# Tuning a minibinder against a MIP18 family-like protein

The starting design is a largely helical minibinder of 68 residues, and the prediction finds no definite way for it to sit on its target, a MIP18 family-like domain-containing protein from Caldisericum exile.

Target sequence: MNELERKIIEALKKVKDPETGNDIISENLVYGFTPKEQYIKVFVSFEGSTPTCNFCKAISWTIIDKISSEIISALKEIGFETVEVVEELNPKLIYKAG

Starting design: NPFYNLAEANREKLVAELEAMAPSMSAAEREAFEELGGGSIEYLRQNPRALRILIRRLRRLRRAAAAA

Backbone model:
């Protein structure tokens, strides 16, 4: 793991899941990321909540939007100019871009 | 730079968490474990998406039980 990857992970650890209070890294909501110069694409596992489990309802849109916004803010704070948050199961699904 | 796969890097940590939960699973937790992995930690080790989904479900179930 290089220094840039470490900085990205530390920034993402500041983002909390409001349902659990835990950071999104420890909850495995971040599948991975691809930085390129001043751009980064973050792959999240938001569709991983199954629709067939009463306790595992899909992450609500308000929570998805809040987490995605916080990811963008945290990564811009460390120097990225463009951040995309996409679904790892379907990367054509962009939750937020900034 | 190429893709950094964070979920693969964390797989064994999730397996260890599941192993720590297994002796004390509630009925609801056991049902989730059977549904997603057939009650098999080894299957889940080889199926990281199912492992992530199960761990997140188990964590939510335990938080709900603790709040009651």
């Amino acid at each position: 793991m290089n220094e840039l990857e470490r900085k990205i992970i530390e920034a993402l650890k500041k983002v909390k899941d409001p349902e659990t209070g835990n950071d999104i890294i420890s909850e495995n909501l971040v599948y991975g990321f691809t930085p390129k110069e001043q751009y980064i694409k973050v792959f999240v596992s938001f569709e991983g909540s199954t629709p067939t489990c009463n306790f595992c309802k899909a992450i609500s849109w308000t929570i998805i939007d809040k987490i995605s916004s916080e990811i963008i803010s945290a990564l811009k704070e460390i120097g990225f100019e463009t951040v995309e948050v996409v679904e790892e199961l379907n990367p054509k699904l962009i939750y937020k871009a900034g | 730079n190429p893709f950094y796969n964070l979920a693969e890097a964390n797989r064994e940590k999730l397996v260890a968490e599941l192993e720590a939960m297994a002796p004390s699973m509630s009925a609801a937790e056991r049902e989730a474990f059977e549904e997603l992995g057939g009650g098999s930690i080894e299957y889940l080790r080889q199926n990281p998406r199912a492992l992530r989904i199960l761990i997140r479900r188990l964590r939510r179930l335990r938080r709900a039980a603790a709040a009651a």

All structures and outcomes here are computed rather than measured, so real binding may differ. Each round makes one substitution in the binder and compares the result with the baseline, the best design so far.

## Round 1

Problem: Binder Ala7, in the first helix, has no reliable contacts while the pose is unsettled. What does changing alanine 7 to lysine do?

Solution: Predicted binding is weaker, and the baseline stays. The pose remains uncertain, so no contact explains the result.

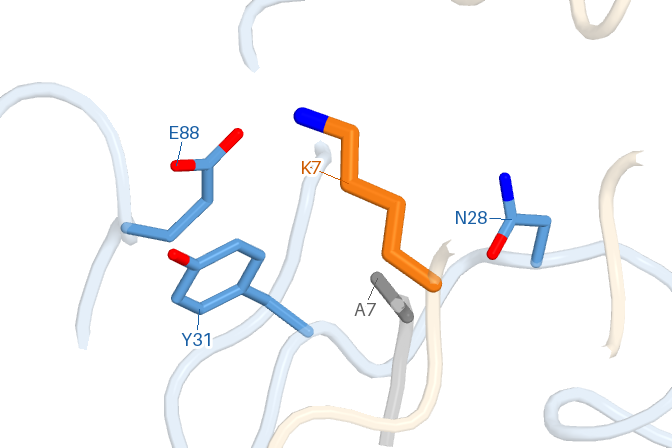
Alanine 7 to lysine near target Asn28, Tyr31 and Glu88, with the old side chain gray, the new one orange and target residues blue. Dashes in these pictures mark polar contacts in a single prediction; the text follows the consensus of the predictions, so the two can differ.

## Round 2

Problem: Neighboring Leu6 also lacks defined contacts. Does it matter if we change leucine 6 to isoleucine, its isomer?

Solution: Predicted affinity increases, and Ile6 enters the baseline. The binder now has a definite pose, with Ile6 against target Val30, Gly32 and Phe33 and a backbone-to-backbone hydrogen bond to Tyr31. A hydrophobic side chain plausibly suits this nonpolar patch, though that does not explain the advantage over leucine.

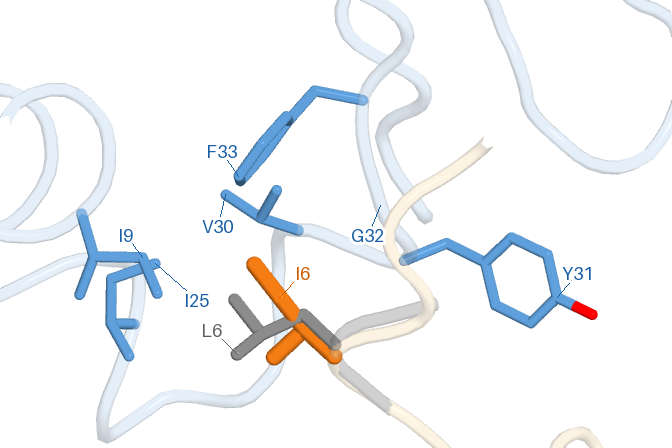
Leucine 6 to isoleucine, with target Val30, Tyr31, Gly32 and Phe33.

## Round 3

Problem: Val15, further along the first helix, makes no consistent contact with the target. What follows from changing valine 15 to isoleucine?

Solution: Predicted binding is about the same, and valine stays. Isoleucine makes no lasting contact either, so its extra carbon probably has nothing to offer the interface.

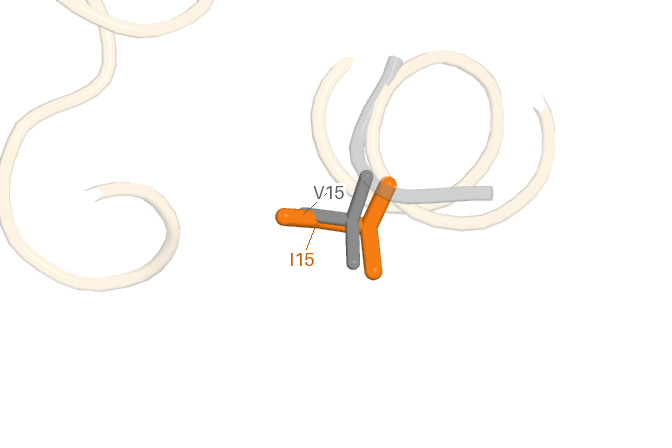
Valine 15 to isoleucine, with no target residue close enough to draw.

## Round 4

Problem: Ile6 lies against target Val30, Gly32 and Phe33, and its backbone bonds to Tyr31. How does the design respond to changing isoleucine 6 to lysine?

Solution: The variant is expected to be a much weaker binder and is dropped. Its pose becomes uncertain, probably because a charged group is costly to bury against nonpolar residues.

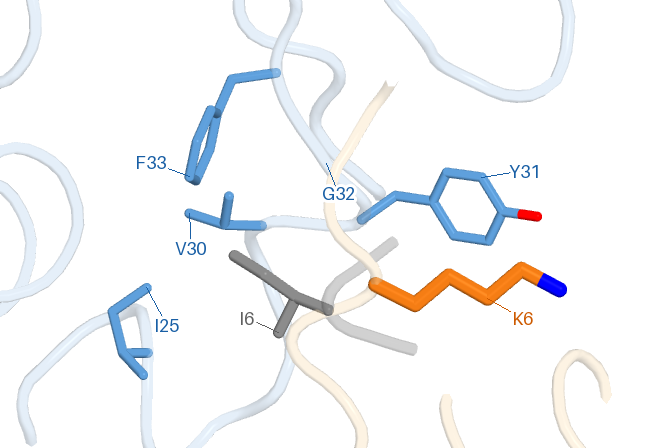
Isoleucine 6 to lysine, with target Ile25, Val30 and Phe33.

## Round 5

Problem: Tyr4, in the binder's opening loop, rests on target Met1, Glu5, Ile9 and Phe33 and forms a backbone hydrogen bond with Phe33. What happens on changing tyrosine 4 to glycine?

Solution: Predicted affinity decreases sharply, so tyrosine is kept. The variant has no dependable placement. Glycine removes the ring and loosens the backbone, which likely undermines both the packing and the hydrogen bond.

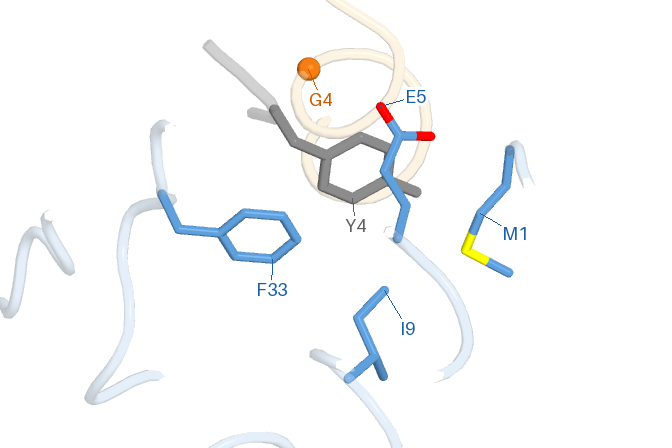
Tyrosine 4 to glycine, overlaid on the earlier pose, with target Met1, Glu5, Ile9 and Phe33.

## Round 6

Problem: Arg49, in the fourth helix, touches target Glu88 and Leu89 and forms a salt bridge with Glu88. What is the effect of changing arginine 49 to aspartate?

Solution: The design is predicted to bind more weakly and is set aside. Its position on the target is no longer clear. Aspartate would bring negative charge toward Glu88, so repulsion is a reasonable explanation.

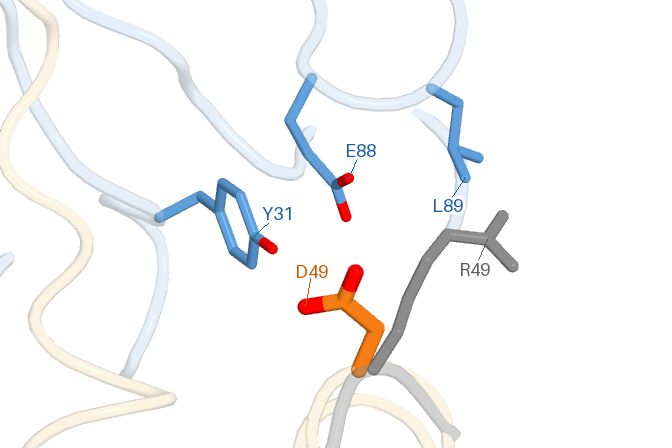
Arginine 49 to aspartate, overlaid on the earlier pose, with target Tyr31, Glu88 and Leu89.

## Round 7

Problem: Phe3, in the opening loop, nestles against target Tyr31, Gly32, Phe33 and Phe43. What does adding a hydroxyl, by changing phenylalanine 3 to tyrosine, do?

Solution: Predicted binding is far weaker, and phenylalanine remains. No settled pose emerges. This aromatic patch may lack the room or the hydrogen-bond partner that a hydroxyl needs.

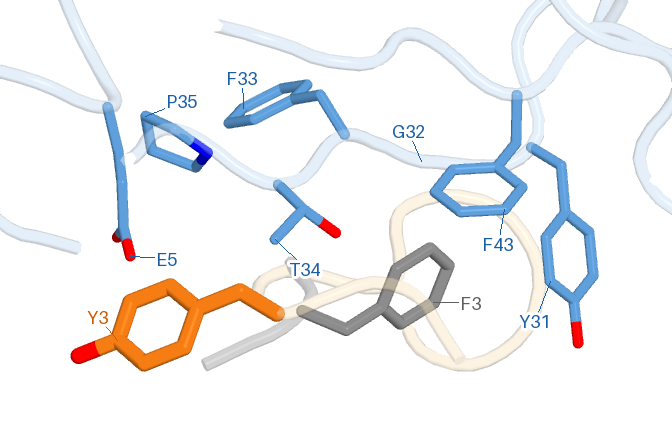
Phenylalanine 3 to tyrosine, with target Tyr31, Gly32, Phe33 and Phe43.

## Round 8

Problem: With Phe3 still on that aromatic patch, how does changing phenylalanine 3 to the smaller asparagine compare?

Solution: Predicted affinity decreases, though less than with tyrosine, and the baseline holds. The pose is again uncertain. Both replacements add a polar group, suggesting that the site prefers a wholly nonpolar side chain.

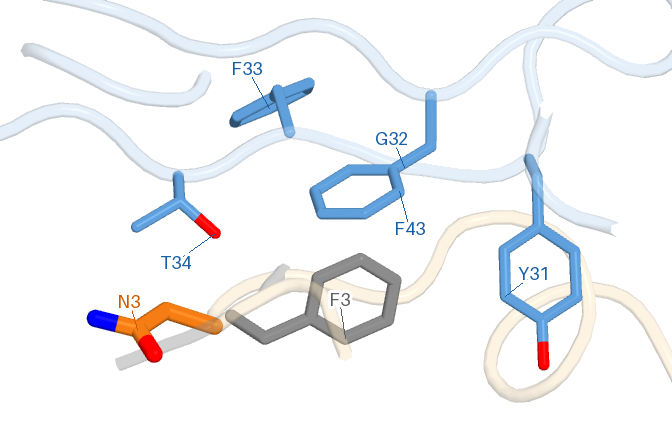
Phenylalanine 3 to asparagine, with target Tyr31, Phe33 and Phe43.

## Round 9

Problem: Arg63, late in the fourth helix, leans on target Thr20. What comes of changing arginine 63 to serine?

Solution: The variant is expected to be a weaker binder and is not kept. It cannot be placed reliably. Serine may be too short to reach Thr20, and it also gives up a positive charge.

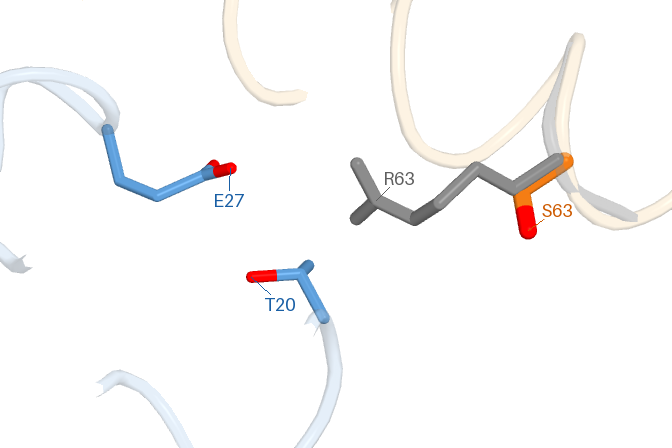
Arginine 63 to serine, overlaid on the earlier pose, with target Thr20 and Glu27.

## Round 10

Problem: Arg60, a helical turn earlier, forms a salt bridge with target Glu19. How does changing arginine 60 to valine play out?

Solution: Predicted binding is weaker, so arginine stays. The complex loses its defined arrangement. Valine cannot pair with glutamate and is less comfortable in a helix, and either could contribute.

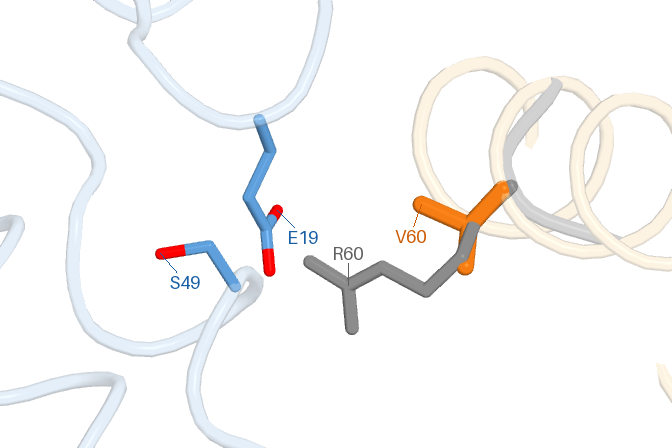
Arginine 60 to valine, overlaid on the earlier pose, with target Glu19 and Ser49.

## Round 11

Problem: Return to Arg63 and its contact with target Thr20. What if we reverse the charge, changing arginine 63 to aspartate?

Solution: The design is predicted to bind more weakly, and the baseline is unchanged. As with serine, the pose is unresolved. Both results fit a preference for length or positive charge near target Thr20 and the acidic Glu27.

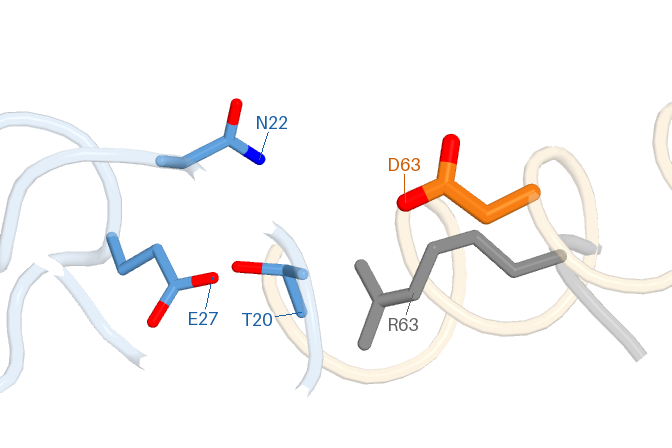
Arginine 63 to aspartate, with target Thr20, Asn22 and Glu27.

## Round 12

Problem: Asn10, in the first helix, only grazes target Ile25 and Asn28. What does changing asparagine 10 to glutamine do?

Solution: Predicted binding is stronger, and Gln10 joins Ile6 in the baseline. Glutamine forms a hydrogen bond to the backbone of target Ile25. Its extra methylene probably carries the same amide group into bonding range.

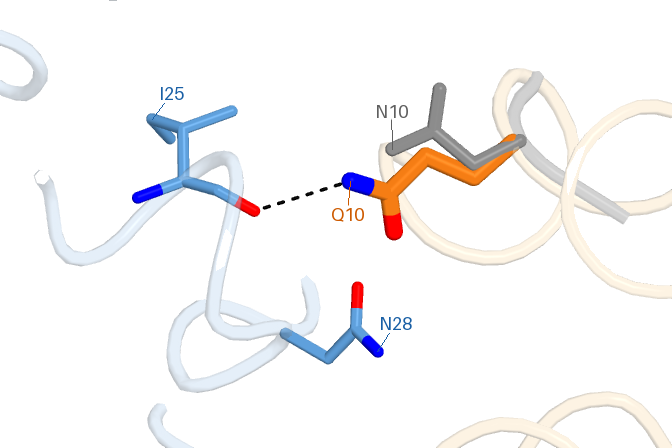
Asparagine 10 to glutamine, with target Ile25 and Asn28.

## Round 13

Problem: Ile6 still contacts target Val30, Gly32 and Phe33, with its backbone bonded to Tyr31. With Gln10 present, what happens on changing isoleucine 6 to leucine?

Solution: Predicted affinity is essentially unchanged, and isoleucine is retained. Leucine keeps the backbone bond and settles against target Ile25 and Val30. Either hydrophobic residue now serves, perhaps because Gln10 helps hold the pose. A substitution's value can depend on the rest of the sequence.

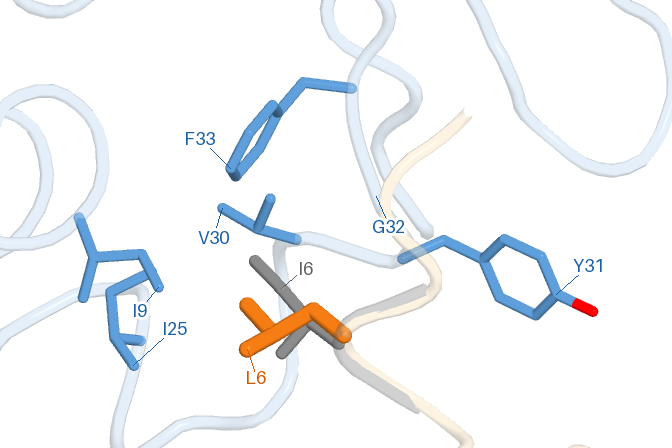
Isoleucine 6 to leucine, with target Ile25, Val30, Tyr31 and Phe33.

## Round 14

Problem: Leu36, in the second helix, just brushes target Ser49. What follows from changing leucine 36 to phenylalanine?

Solution: Predicted affinity decreases, and leucine stays. The ring merely skims target Ser49 and Thr50. Elsewhere, binder Arg52 gains contact with target Tyr31, while binder Ile53 loses contact with Gly48. The bulkier residue may shift the helices without finding a good fit of its own.

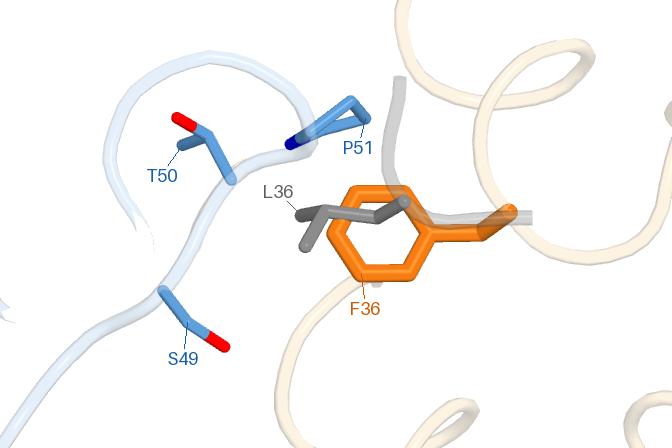
Leucine 36 to phenylalanine, with target Ser49, Thr50 and Pro51.

## Round 15

Problem: Ala7 now sits against target Tyr31 and shares a backbone hydrogen bond with it. What is the effect of changing alanine 7 to serine?

Solution: The variant is predicted to bind much more weakly and is discarded. No reliable pose remains. Together with the lysine result, this suggests that a small, nonpolar residue best suits the close approach to Tyr31.

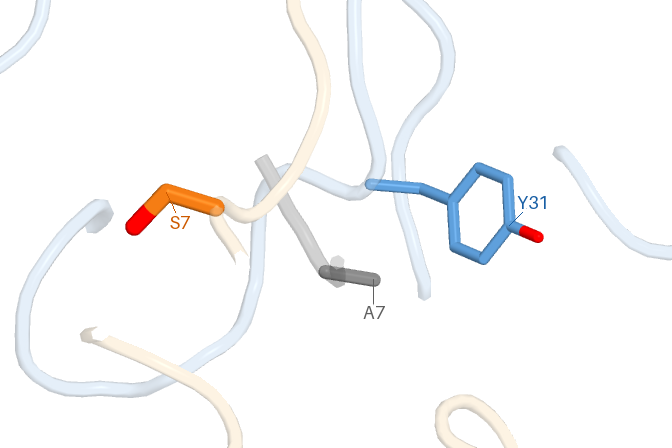
Alanine 7 to serine, overlaid on the earlier pose, with target Tyr31.

## Round 16

Problem: Arg49 contacts target Leu89 and makes its salt bridge with Glu88. How does the design respond to changing arginine 49 to histidine?

Solution: It is expected to be a much stronger binder, and His49 enters the baseline. Histidine fits against target Tyr31, Glu88 and Leu89 and hydrogen-bonds to Glu88. Binder Arg52 gains a salt bridge with Glu88 and contact with Tyr31, giving up a hydrogen bond to the Val30 backbone. Binder Arg56 moves its hydrogen bond from the backbone of target Glu27 to that of Asn28.

The compact ring seems to engage Glu88 without aspartate's repulsion, while leaving room for Arg52 to take over the charge pairing.

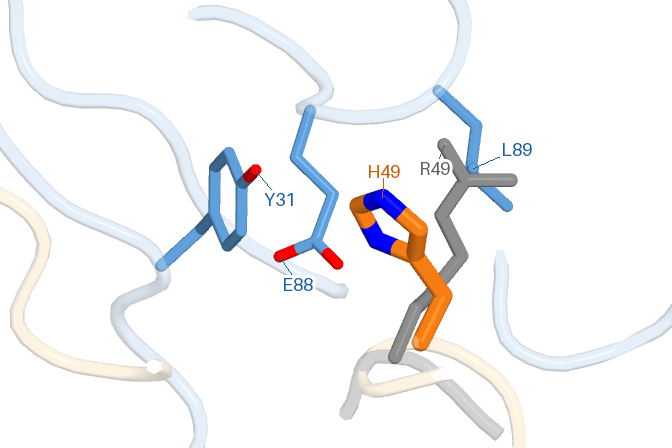
Arginine 49 to histidine, with target Tyr31, Glu88 and Leu89.

## Round 17

Problem: In this baseline, Leu36 rests against target Cys53. What does changing leucine 36 to valine do?

Solution: Predicted binding is much weaker, so leucine is kept. The backbone of Val36 hydrogen-bonds to target Thr52, and binder Arg56 gains a salt bridge with Asp17. However, His49 and Arg52 both leave target Tyr31, and Arg56 loses its bond to the Asn28 backbone. Since a larger and a smaller residue each disturb other contacts, leucine's shape may help position the binder.

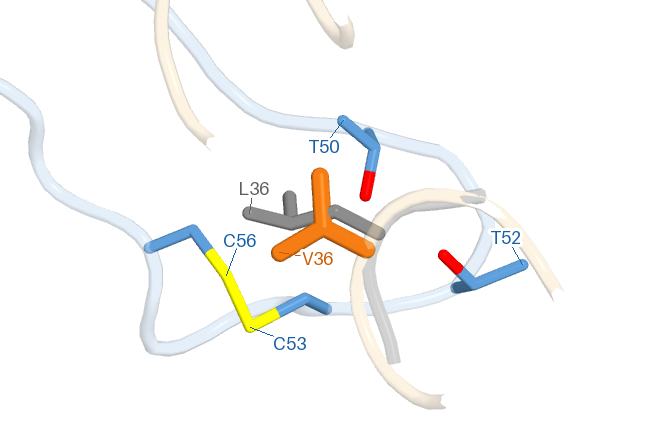
Leucine 36 to valine, with the old binder overlaid on the new pose, near target Thr50, Thr52, Cys53 and Cys56.

## Round 18

Problem: Arg57, in the fourth helix, lies against target Phe55 and hydrogen-bonds to its backbone. What comes of changing arginine 57 to histidine?

Solution: Predicted affinity decreases, and arginine remains. Histidine preserves both interactions, and binder Leu36 gains contact with Phe55. Binder Arg52 and Arg56 regain bonds to the backbones of target Val30 and Glu27, respectively, but Arg56 loses those to Asn28 and Ser45. The cost may lie in this rearrangement, since the local contacts do not explain it.

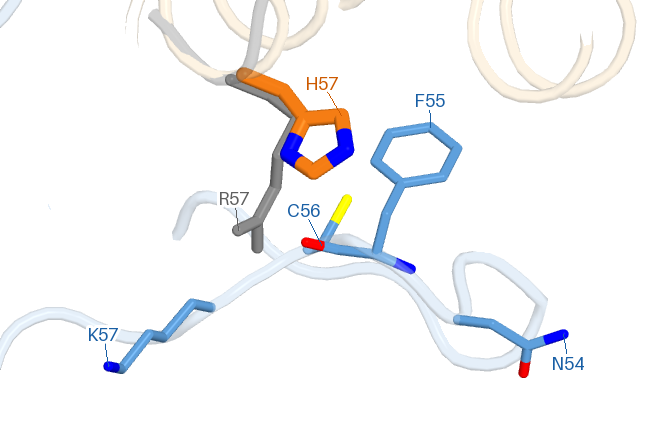
Arginine 57 to histidine, with target Asn54, Phe55, Cys56 and Lys57.

## Round 19

Problem: Pro2, in the opening loop, lightly touches target Phe33, Thr34 and Pro35. How does changing proline 2 to glutamate play out?

Solution: Predicted binding stays about level, and proline is retained. Glutamate makes the same glancing contacts, so this side chain probably contributes little.

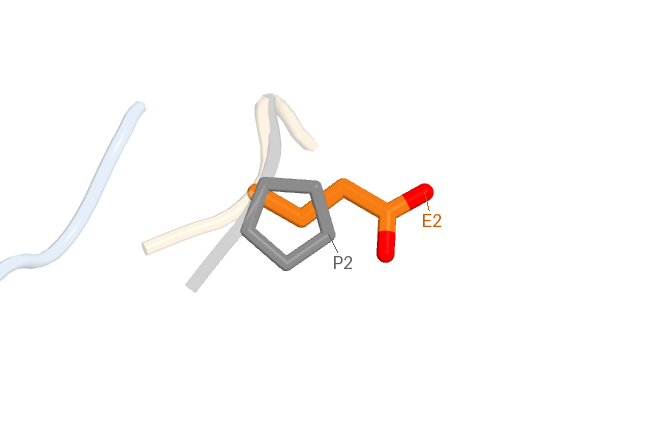
Proline 2 to glutamate, with no target residue close enough to draw.

## The resulting design

The best design comes from round 16 and carries Ile6, Gln10 and His49. It has a well-defined modelled interface and is predicted to bind far more tightly than the start.

Final design: NPFYNIAEAQREKLVAELEAMAPSMSAAEREAFEELGGGSIEYLRQNPHALRILIRRLRRLRRAAAAA

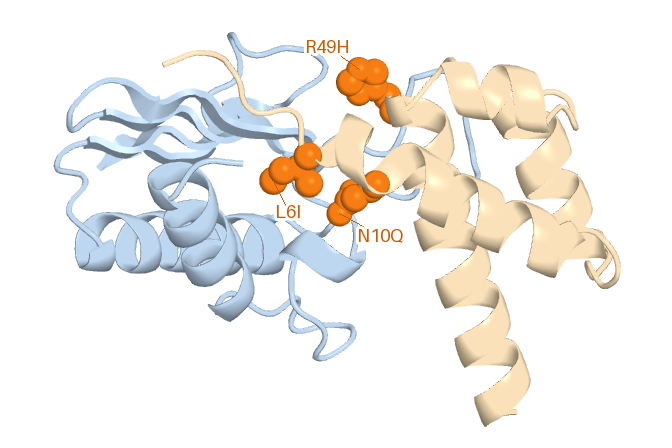
The whole final complex, with the target pale blue, the binder pale orange and the side chains that differ from the start as orange spheres.

## What this target wants

The predictions favor a binder that covers the target strand from Tyr31 to Phe33 with nonpolar packing and backbone hydrogen bonds. On the binder, that means phenylalanine at 3, tyrosine at 4, isoleucine or leucine at 6 and alanine at 7. Glutamine at 10 adds a polar link to target Ile25 and Asn28.

Along the fourth helix, they favor histidine at 49 beside target Tyr31 and Glu88, with arginine at 57 for Phe55 and at 60 for Glu19. Arg52 and Arg56 add a network of polar contacts, though neither was substituted. Arginine is also preferred at 63, despite having no clear contact in the final model, and leucine at 36, next to target Cys53.

The predictions disfavor polar or charged replacements at 3, 6 and 7, glycine at 4, aspartate at 49, shorter replacements for the arginines at 57, 60 and 63, and phenylalanine or valine at 36. Positions 2 and 15 tolerate the substitutions tried.